The target is a TfoX/Sxy family protein from Undibacterium.

Target sequence: MATDISFVEFIVDQCRHAGAVRYKKMFGEYALYCDDRVVAFLCDNQFFLKPHPQLKAMLDSVNEAPPYPGAKNYYLLSDELDQPQQLVALIRQAATLFPATKPKVSKRANKSDSK

Starting minibinder: HEKYQELIRLMAESEEENQFLLSLVEKFRNEKEKGKFSSKEIERFKSFLERVLKNKKFSKELKERLFRFFWIEMAENEVFLEIFEEINKKLKKQ

Modelled complex:
């Protein structure tokens, strides 16, 4: 099944303080971004956090599940979605761990940054 | 459940391409190999997705299922994520 926009808006509301949170509809589901990094996929009204050992370490109990049969496992969040402080911490950390996804910006990849 | 293998076989134009696509998935699932894609592999994969996108035989929903599978499997790689974003934009226009 697809993901309802009402679920996506609930998630954004719970985690808006994590950073620059936004979403993009992708192939009937949603990608969740924080600070221009994809941190999670929202599929079938469920929250699939991108897997990383440092994120796994922040979870009391890890529910590893695929978004679709045969796909690789992500961390399926449930109780965490109702705990904004925990969710914000997870998403903020994920934004530091994963690469940026801004291919349209006219920055040179190998340029030494003077800033 | 191996429905994605049936989708790949349906949309590949030859057994050789089917095996190439399956090998990409296996390569990405291998921690030692998943960052080691040649520009030739990447362009061939992109060309496959574009061919599927343009194929009138496939419904929009069927194309979405295939693209979604690859997106979930491979989007942690920045280059592939860019490809999926482009494909998604074009699919929305259909």
């Amino acid at each position: 099944m697809a993901t309802d926009i009402s679920f996506v808006e609930f998630i954004v509301d719970q985690c808006r303080h994590a950073g620059a949170v936004r979403y993009k509809k992708m192939f009937g589901e949603y990608a969740l971004y924080c600070d221009d990094r994809v941190v999670a996929f929202l599929c079938d009204n469920q929250f699939f956090l991108k897997p990383h050992p440092q994120l796994k370490a922040m979870l009391d109990s890890v529910n590893e599940a695929p978004p679709y049969p045969g796909a690789k496992n992500y961390y399926l969040l449930s109780d965490e979605l109702d705990q904004p402080q925990q969710l914000v911490a997870l998403i903020r950390q994920a934004a530091t761990l994963f690469p940026a996804t801004k291919p349209k910006v006219s920055k040179r990849a190998n340029k030494s940054d003077s800033k | 459940h191996e429905k994605y293998q049936e989708l790949i076989r349906l949309m590949a134009e030859s057994e050789e391409e089917n095996q190439f696509l399956l090998s990409l998935v296996e390569k990405f699932r291998n921690e030692k190999e998943k960052g080691k894609f040649s520009s030739k592999e990447i362009e061939r994969f992109k060309s496959f997705l574009e061919r599927v996108l343009k194929n009138k035989k496939f419904s929009k929903e069927l194309k979405e299922r295939l693209f979604r599978f690859f997106w979930i499997e491979m989007a942690e790689n920045e280059v592939f994520l860019e490809i999926f974003e482009e494909i998604n934009k074009k699919l929305k226009k259909q």

All structures and binding effects here are computed, not measured, and may be mistaken.

## Variant 1: E76Q/K92M

The binder's loop residue Glu76 forms a salt bridge with target Lys72, while Lys92 in helix 5 grazes target Lys25. Computed binding is essentially unchanged, and the starting design remains the baseline. Gln76 rests against target Lys50 instead, and Met92 finds no lasting partner, so the Lys72 bridge seems dispensable here.

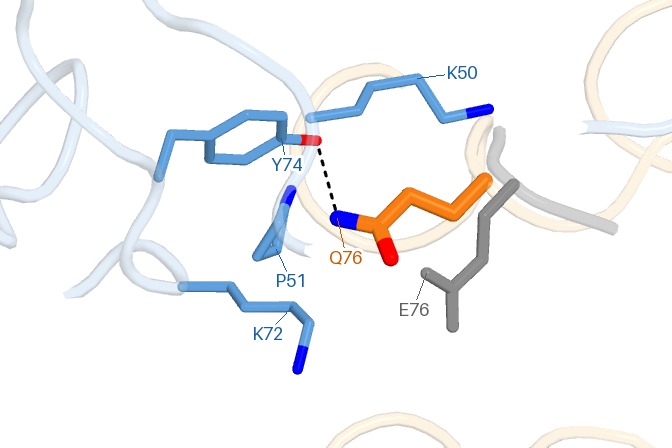
E76Q near target Lys50 and Lys72, with the old side chain gray, the new one orange and target residues blue. The close-ups each come from a single predicted structure, whose polar contacts are dashed; only those that persist from model to model count as bonds in the text.

## Variant 2: R29W

Arg29, in binder helix 2, hydrogen-bonds to the backbone of target Gly70. The mutation is predicted to leave binding about level, and it is not kept. Tryptophan only brushes target Gly70 and Lys72, while binder Glu76 switches its salt bridge from Lys72 to Lys50. The arginine's bond apparently contributes little in this pose.

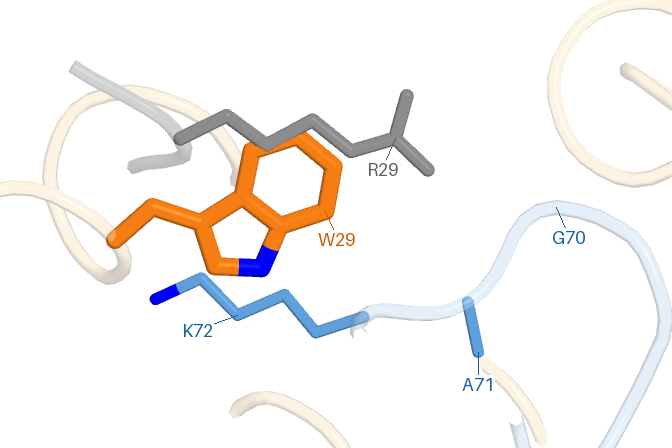
R29W beside target Gly70, Ala71 and Lys72.

## Variant 3: R29L/R68H

Arg29 changes along with Arg68 in binder helix 4, which lies against target Phe27 and Tyr68 and hydrogen-bonds to both, reaching Phe27 at its backbone. Computed binding goes down, and the pair is dropped. Leu29 has no stable contact, and His68 stays against both rings but loses the bonds. Histidine may be too short to replace arginine, though either mutation could contribute.

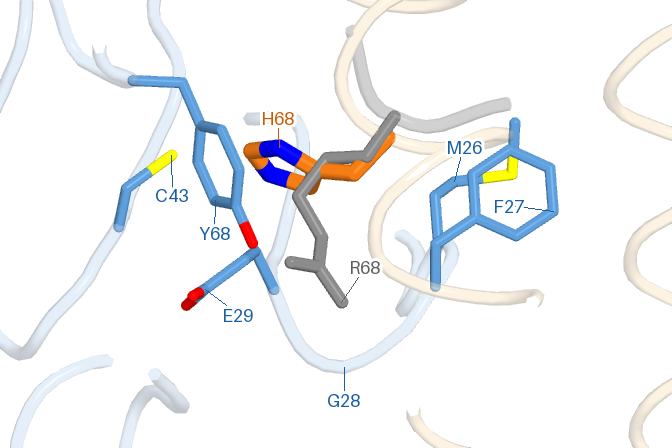
R68H near target Phe27, Glu29 and Tyr68.

## Variant 4: F67K/E73R

In binder helix 4, Phe67 sits against target Phe27, and Glu73 contacts target Ala71 and hydrogen-bonds to the Lys72 backbone. The pair is predicted to impair binding severely and is discarded. The complex can no longer be modelled reliably. Putting a charge beside the Phe27 ring and putting arginine near positive Lys72 are both plausible causes.

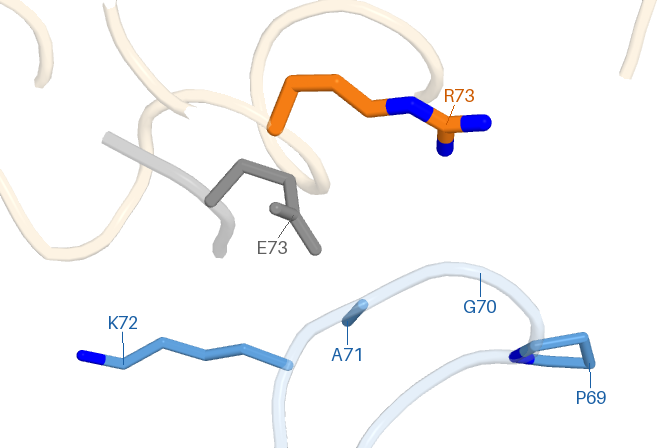
E73R by the target loop from Pro69 to Lys72.

## Variant 5: F69S

Phe69, in binder helix 4, makes only glancing contact with target Gly70. Serine is predicted to improve binding, and this becomes the baseline. The binder shifts: Ser69 meets target Tyr68 and hydrogen-bonds to it through its own backbone, while binder Lys3 and Tyr4 settle onto the target's Tyr68–Gly70 loop. Binder Arg68 lets go of Tyr68. Removing the bulky ring probably makes room for this arrangement.

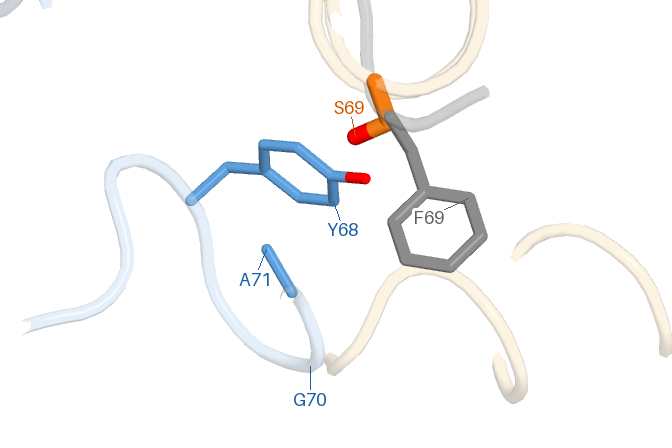
F69S beside target Tyr68, Gly70 and Ala71.

## Variant 6: R29W

In the shifted pose, binder Arg29 just skims target Tyr68, Ala71 and Lys72. This time computed binding goes down sharply, so arginine stays. Trp29 lies against Lys72, and the contacts do not explain the drop. The contrast with variant 2 shows how much a mutation can depend on its background.

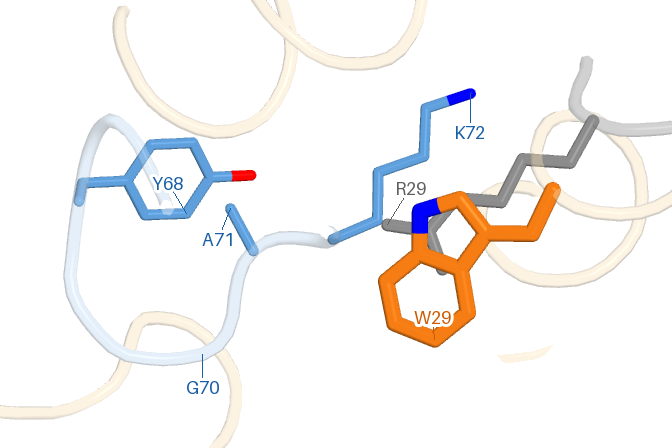
R29W near target Tyr68, Gly70, Ala71 and Lys72.

## Variant 7: F67Y/E85M

Binder Phe67 contacts target Phe27, and Glu85 in helix 5 forms a salt bridge with target Lys24 while leaning on Met26. Together the mutations are predicted to impair binding greatly, and neither is kept. Tyr67 still meets Phe27, but Met85 scarcely reaches Lys24. The lost charge pair may be responsible, or the added hydroxyl may suit a nonpolar site poorly.

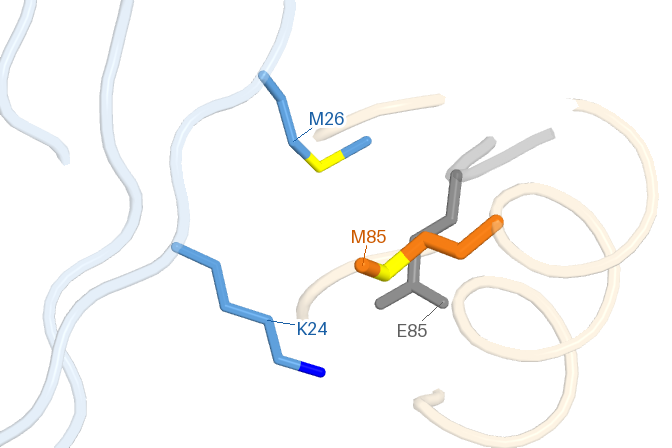
E85M beside target Lys24 and Met26.

## Variant 8: R29W/R68L

Binder Arg29 lies at the fringe of the interface, while Arg68 now hydrogen-bonds to the backbones of target Met1 and Phe27 and rests on Phe27 and Glu29. Computed binding goes down steeply, and the baseline holds. Leu68 keeps the packing but cannot make the bonds, and binder Tyr4 and Gln5 lose their hydrogen bonds to the target loop. R29W alone already gives a large drop, so the leucine's share is unclear.

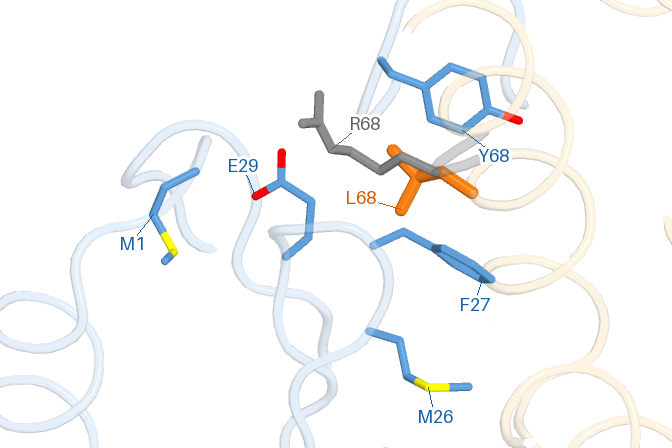
R68L near target Met1, Phe27 and Glu29.

## Variant 9: Q5L

Gln5, in binder helix 1, hydrogen-bonds to the backbone of target Gly70. Leucine is predicted to impair binding strongly and is rejected. It makes no steady contact, and binder Lys3 and Glu73 lose their packing against target Gly70 and Tyr68, respectively. The glutamine amide likely pins the binder's N-terminus to this loop, which a hydrocarbon side chain cannot do.

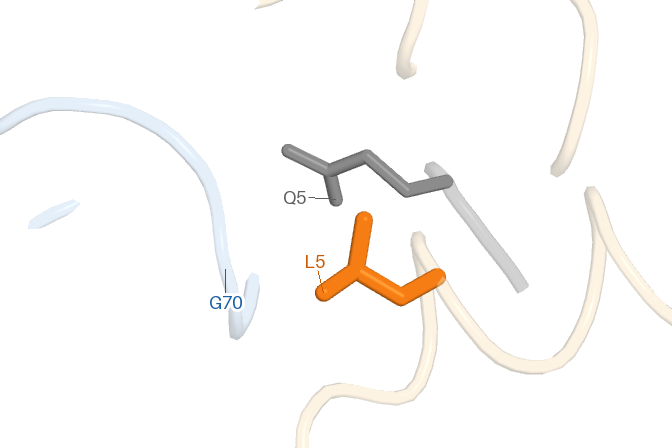
Q5L beside target Gly70.

## Variant 10: E64S

Glu64, in binder helix 4, lies against target Phe27. Computed binding hardly moves, and the baseline stays. The shorter serine only just reaches the ring, suggesting that glutamate's contact there is worth little.

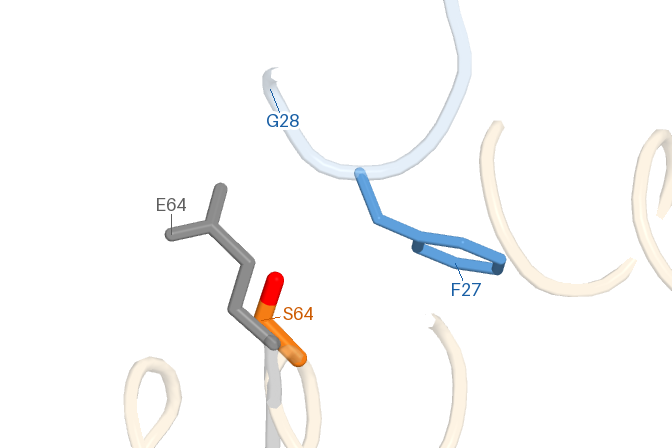
E64S next to target Phe27 and Gly28.

## Variant 11: N77Q/N88F

The binder's loop residue Asn77 has no regular partner, whereas Asn88 in helix 5 contacts target Met26 and Phe27 and hydrogen-bonds to the Phe27 backbone. The pair is predicted to impair binding and is set aside. Gln77 grazes target Thr101, and Phe88 spreads over Lys25, Met26 and Phe27 without the bond. Exposed backbone here may prefer a polar partner, although N88F is not tested alone.

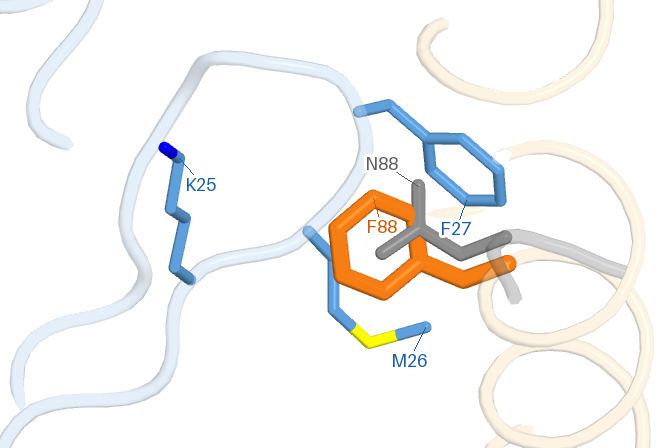
N88F against target Lys25, Met26 and Phe27.

## Variant 12: F67Y/E85Q

Binder Phe67, against target Phe27, again changes together with Glu85, which pairs with target Lys24 and touches Met26. Computed binding goes down a long way, and the baseline is retained. Gln85 preserves the Met26 contact but not the salt bridge. Binder Lys3 and Tyr4 lose packing on the target loop, and binder Lys34 approaches the like-charged target Lys72. As in variant 7, the hydroxyl and the lost charge cannot be separated.

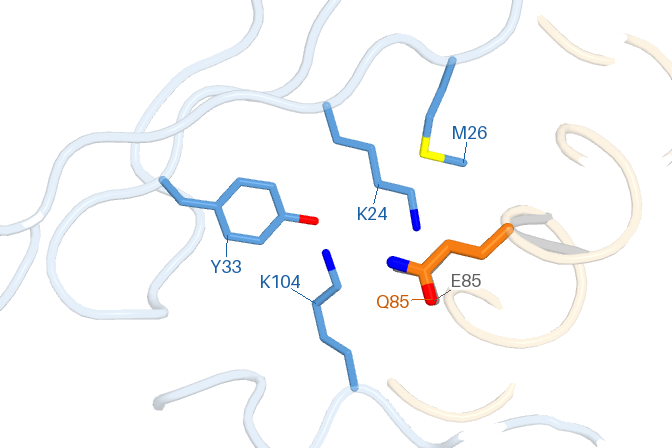
E85Q near target Lys24 and Met26, with the old binder superposed on the new pose.

## Variant 13: E2L/R29W

Glu2, in the binder's N-terminal loop, brushes target Pro69, and Arg29 lightly touches target Tyr68, Ala71 and Lys72. The combination is predicted to improve binding, and both mutations enter the baseline. Leu2 still only brushes Pro69, while Trp29 lies against Lys72 just as in variant 6. That variant differs only by lacking E2L, so leucine makes the difference in the presence of Trp29, though the contacts do not show how.

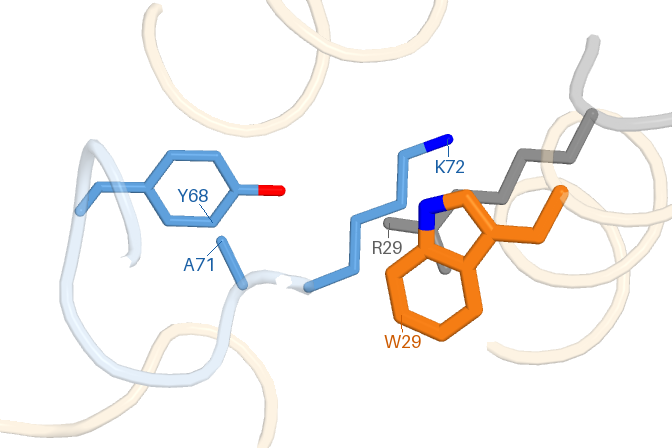
R29W beside target Tyr68, Ala71 and Lys72.

## Variant 14: E64R/F84L

Binder Glu64 in helix 4 and Phe84 in helix 5 both contact target Phe27. Computed binding goes up, and the pair is carried forward. Arg64 and Leu84 both stay on the ring. Binder Trp29 gains target Pro51 and Tyr74, and binder Glu26 bridges to target Lys72, although Ser69 and Asn88 lose hydrogen bonds and Ile87 leaves Phe27. Repacking around Phe27 may let helix 2 sit closer, but neither mutation can be credited alone.

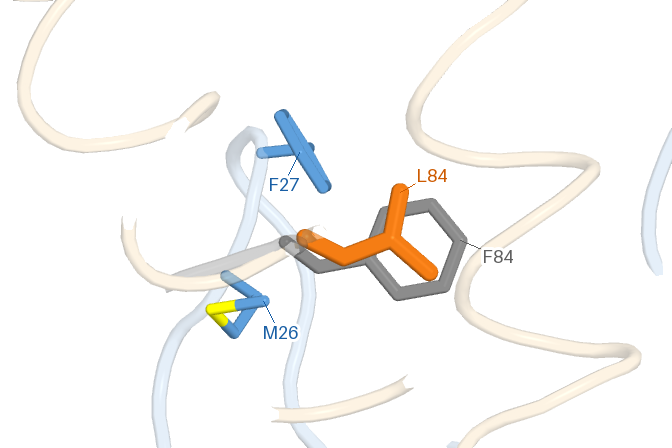
F84L beside target Met26 and Phe27.

## Variant 15: E73L/E76I

Binder Glu73 touches and hydrogen-bonds to target Tyr68. Glu76 pairs with target Lys50, rests on Pro99 and bonds through its backbone to Thr101. These mutations are predicted to impair binding and are not adopted. Leu73 and Ile76 keep only faint contacts, and binder Glu78 leaves Thr101. Nonpolar side chains seem poorly matched to the tyrosine hydroxyl and lysine amine.

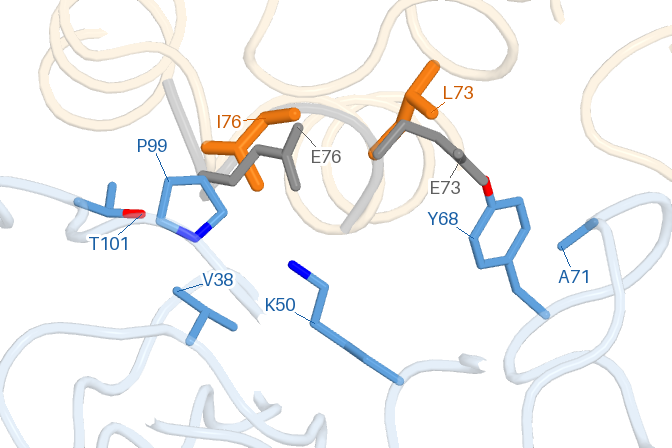
E73L/E76I near target Lys50, Tyr68, Pro99 and Thr101.

## Variant 16: N88K

In the current baseline, binder Asn88 lies against target Met26 and Phe27 without a hydrogen bond. Lysine makes no appreciable difference to computed binding, so asparagine remains. Lys88 keeps both contacts and bonds to the target's Lys25 backbone, while binder Leu91 loses Phe27. The gains and losses may cancel, and the position evidently tolerates a longer polar residue.

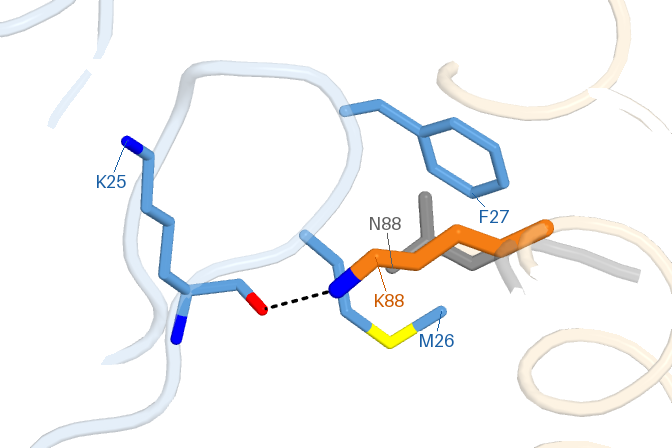
N88K beside target Lys25, Met26 and Phe27.

## Variant 17: E73N/E76Q

Binder Glu73, bonded to target Tyr68, and Glu76, engaged with target Lys50, Pro99 and Thr101, now both become amides. Computed binding holds about steady, and the glutamates stay. Asn73 still hydrogen-bonds to Tyr68, and Gln76 bonds to Lys50 while keeping the backbone link to Thr101. Set beside variant 15, this suggests that hydrogen bonding matters more than charge for this pair.

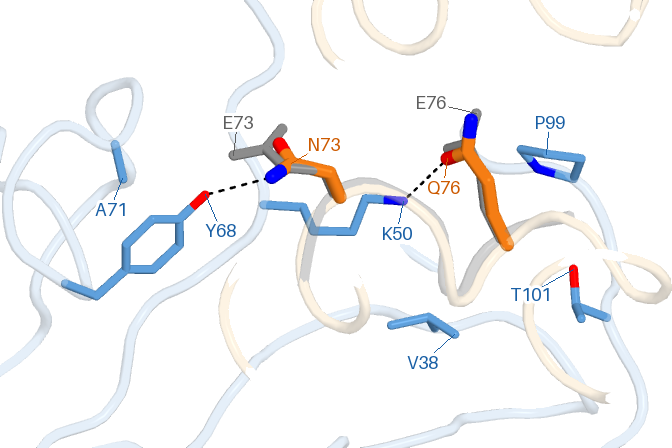
E73N/E76Q near target Lys50, Tyr68, Pro99 and Thr101.

## Variant 18: A75P/L84Q

The binder's loop residue Ala75 sits on target Phe41, and Leu84 on target Phe27. A large drop in computed binding follows, and both mutations are discarded. Pro75 still contacts Phe41, but Gln84 only skims Met26 and Phe27, and binder Arg68 loses its bond to the Phe27 backbone. Glutamine may be too polar beside the ring, or proline may strain the loop.

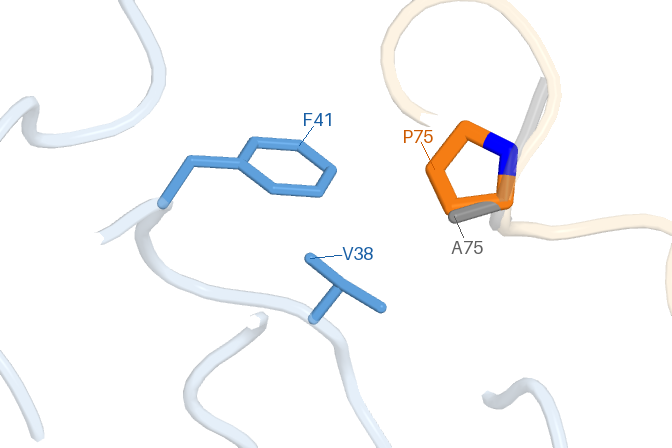
A75P beside target Val38 and Phe41.

## Variant 19: L2N

Binder Leu2 has only a slight contact with target Pro69. Asparagine is predicted to impair binding, so leucine stays. Asn2 touches Pro69 just as lightly, but binder Trp29 loses target Pro51 and Tyr74, and the bridge from binder Glu26 to target Lys72 breaks. Leucine outperforms both polar residues compared with it alongside Trp29, perhaps by helping to position helix 2 indirectly.

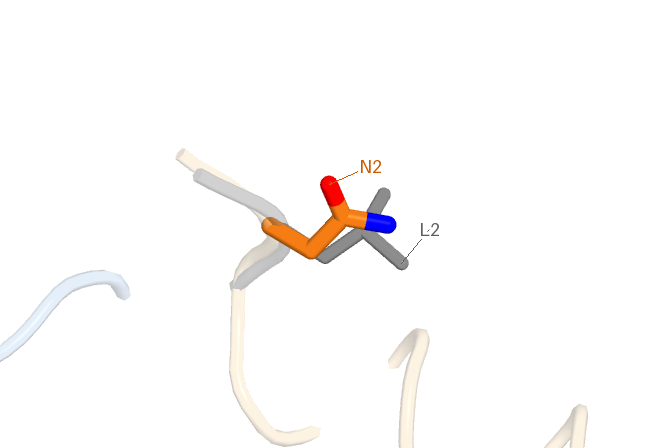
L2N, with no target residue near enough to be drawn.

## The resulting design

The best design is variant 14, carrying E2L/R29W/E64R/F69S/F84L. Its interface is modelled confidently, and it is predicted to bind far better than the starting design.

Final sequence: HLKYQELIRLMAESEEENQFLLSLVEKFWNEKEKGKFSSKEIERFKSFLERVLKNKKFSKELKRRLFRSFWIEMAENEVFLEILEEINKKLKKQ

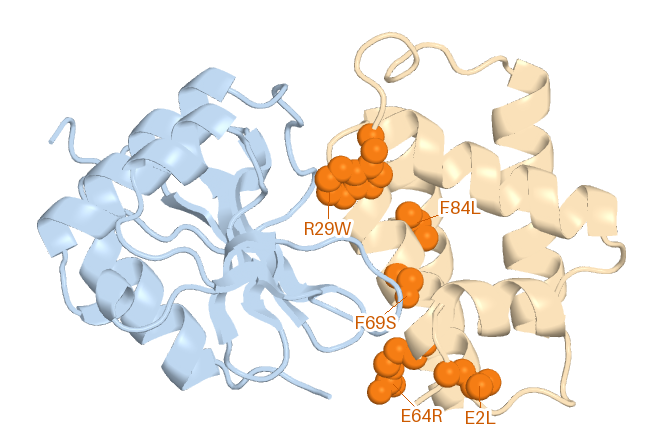
The final complex, with the target pale blue, the binder pale orange and the mutated side chains as orange spheres.

## What the predictions favor

The interface centers on target Phe27, surrounded by binder Arg64, Phe67, Arg68, Trp71, Leu84, Asn88 and Leu91. Binder Trp71 also reaches target Met26, Glu29, Tyr30, Ala31 and Phe41, and binder Ile72 and Ala75 join it on Phe41. Trp71 and Ile72 are never mutated, so their importance is inferred from contacts alone. Paired mutations point tentatively to phenylalanine at binder position 67, a nonpolar residue at 84, arginine at 68 to reach the target backbone, and a polar residue at 88. Position 64 is more permissive.

At the target's Tyr68–Gly70 loop, the predictions favor a small residue at binder position 69 and the hydrogen-bonding Gln5. Binder Trp29, which lies on target Pro51, Lys72 and Tyr74, is favored in company with Leu2. Binder positions 73 and 76 suit acids or amides that can bond to target Tyr68 and Lys50.

Avoid bulk at binder position 69, and avoid trading hydrogen-bonding side chains for hydrophobic ones at 5, 73 and 76. Lysine or tyrosine at 67, arginine at 73, proline at 75 and loss of the acid at 85 also warrant caution, although each appears only alongside another mutation.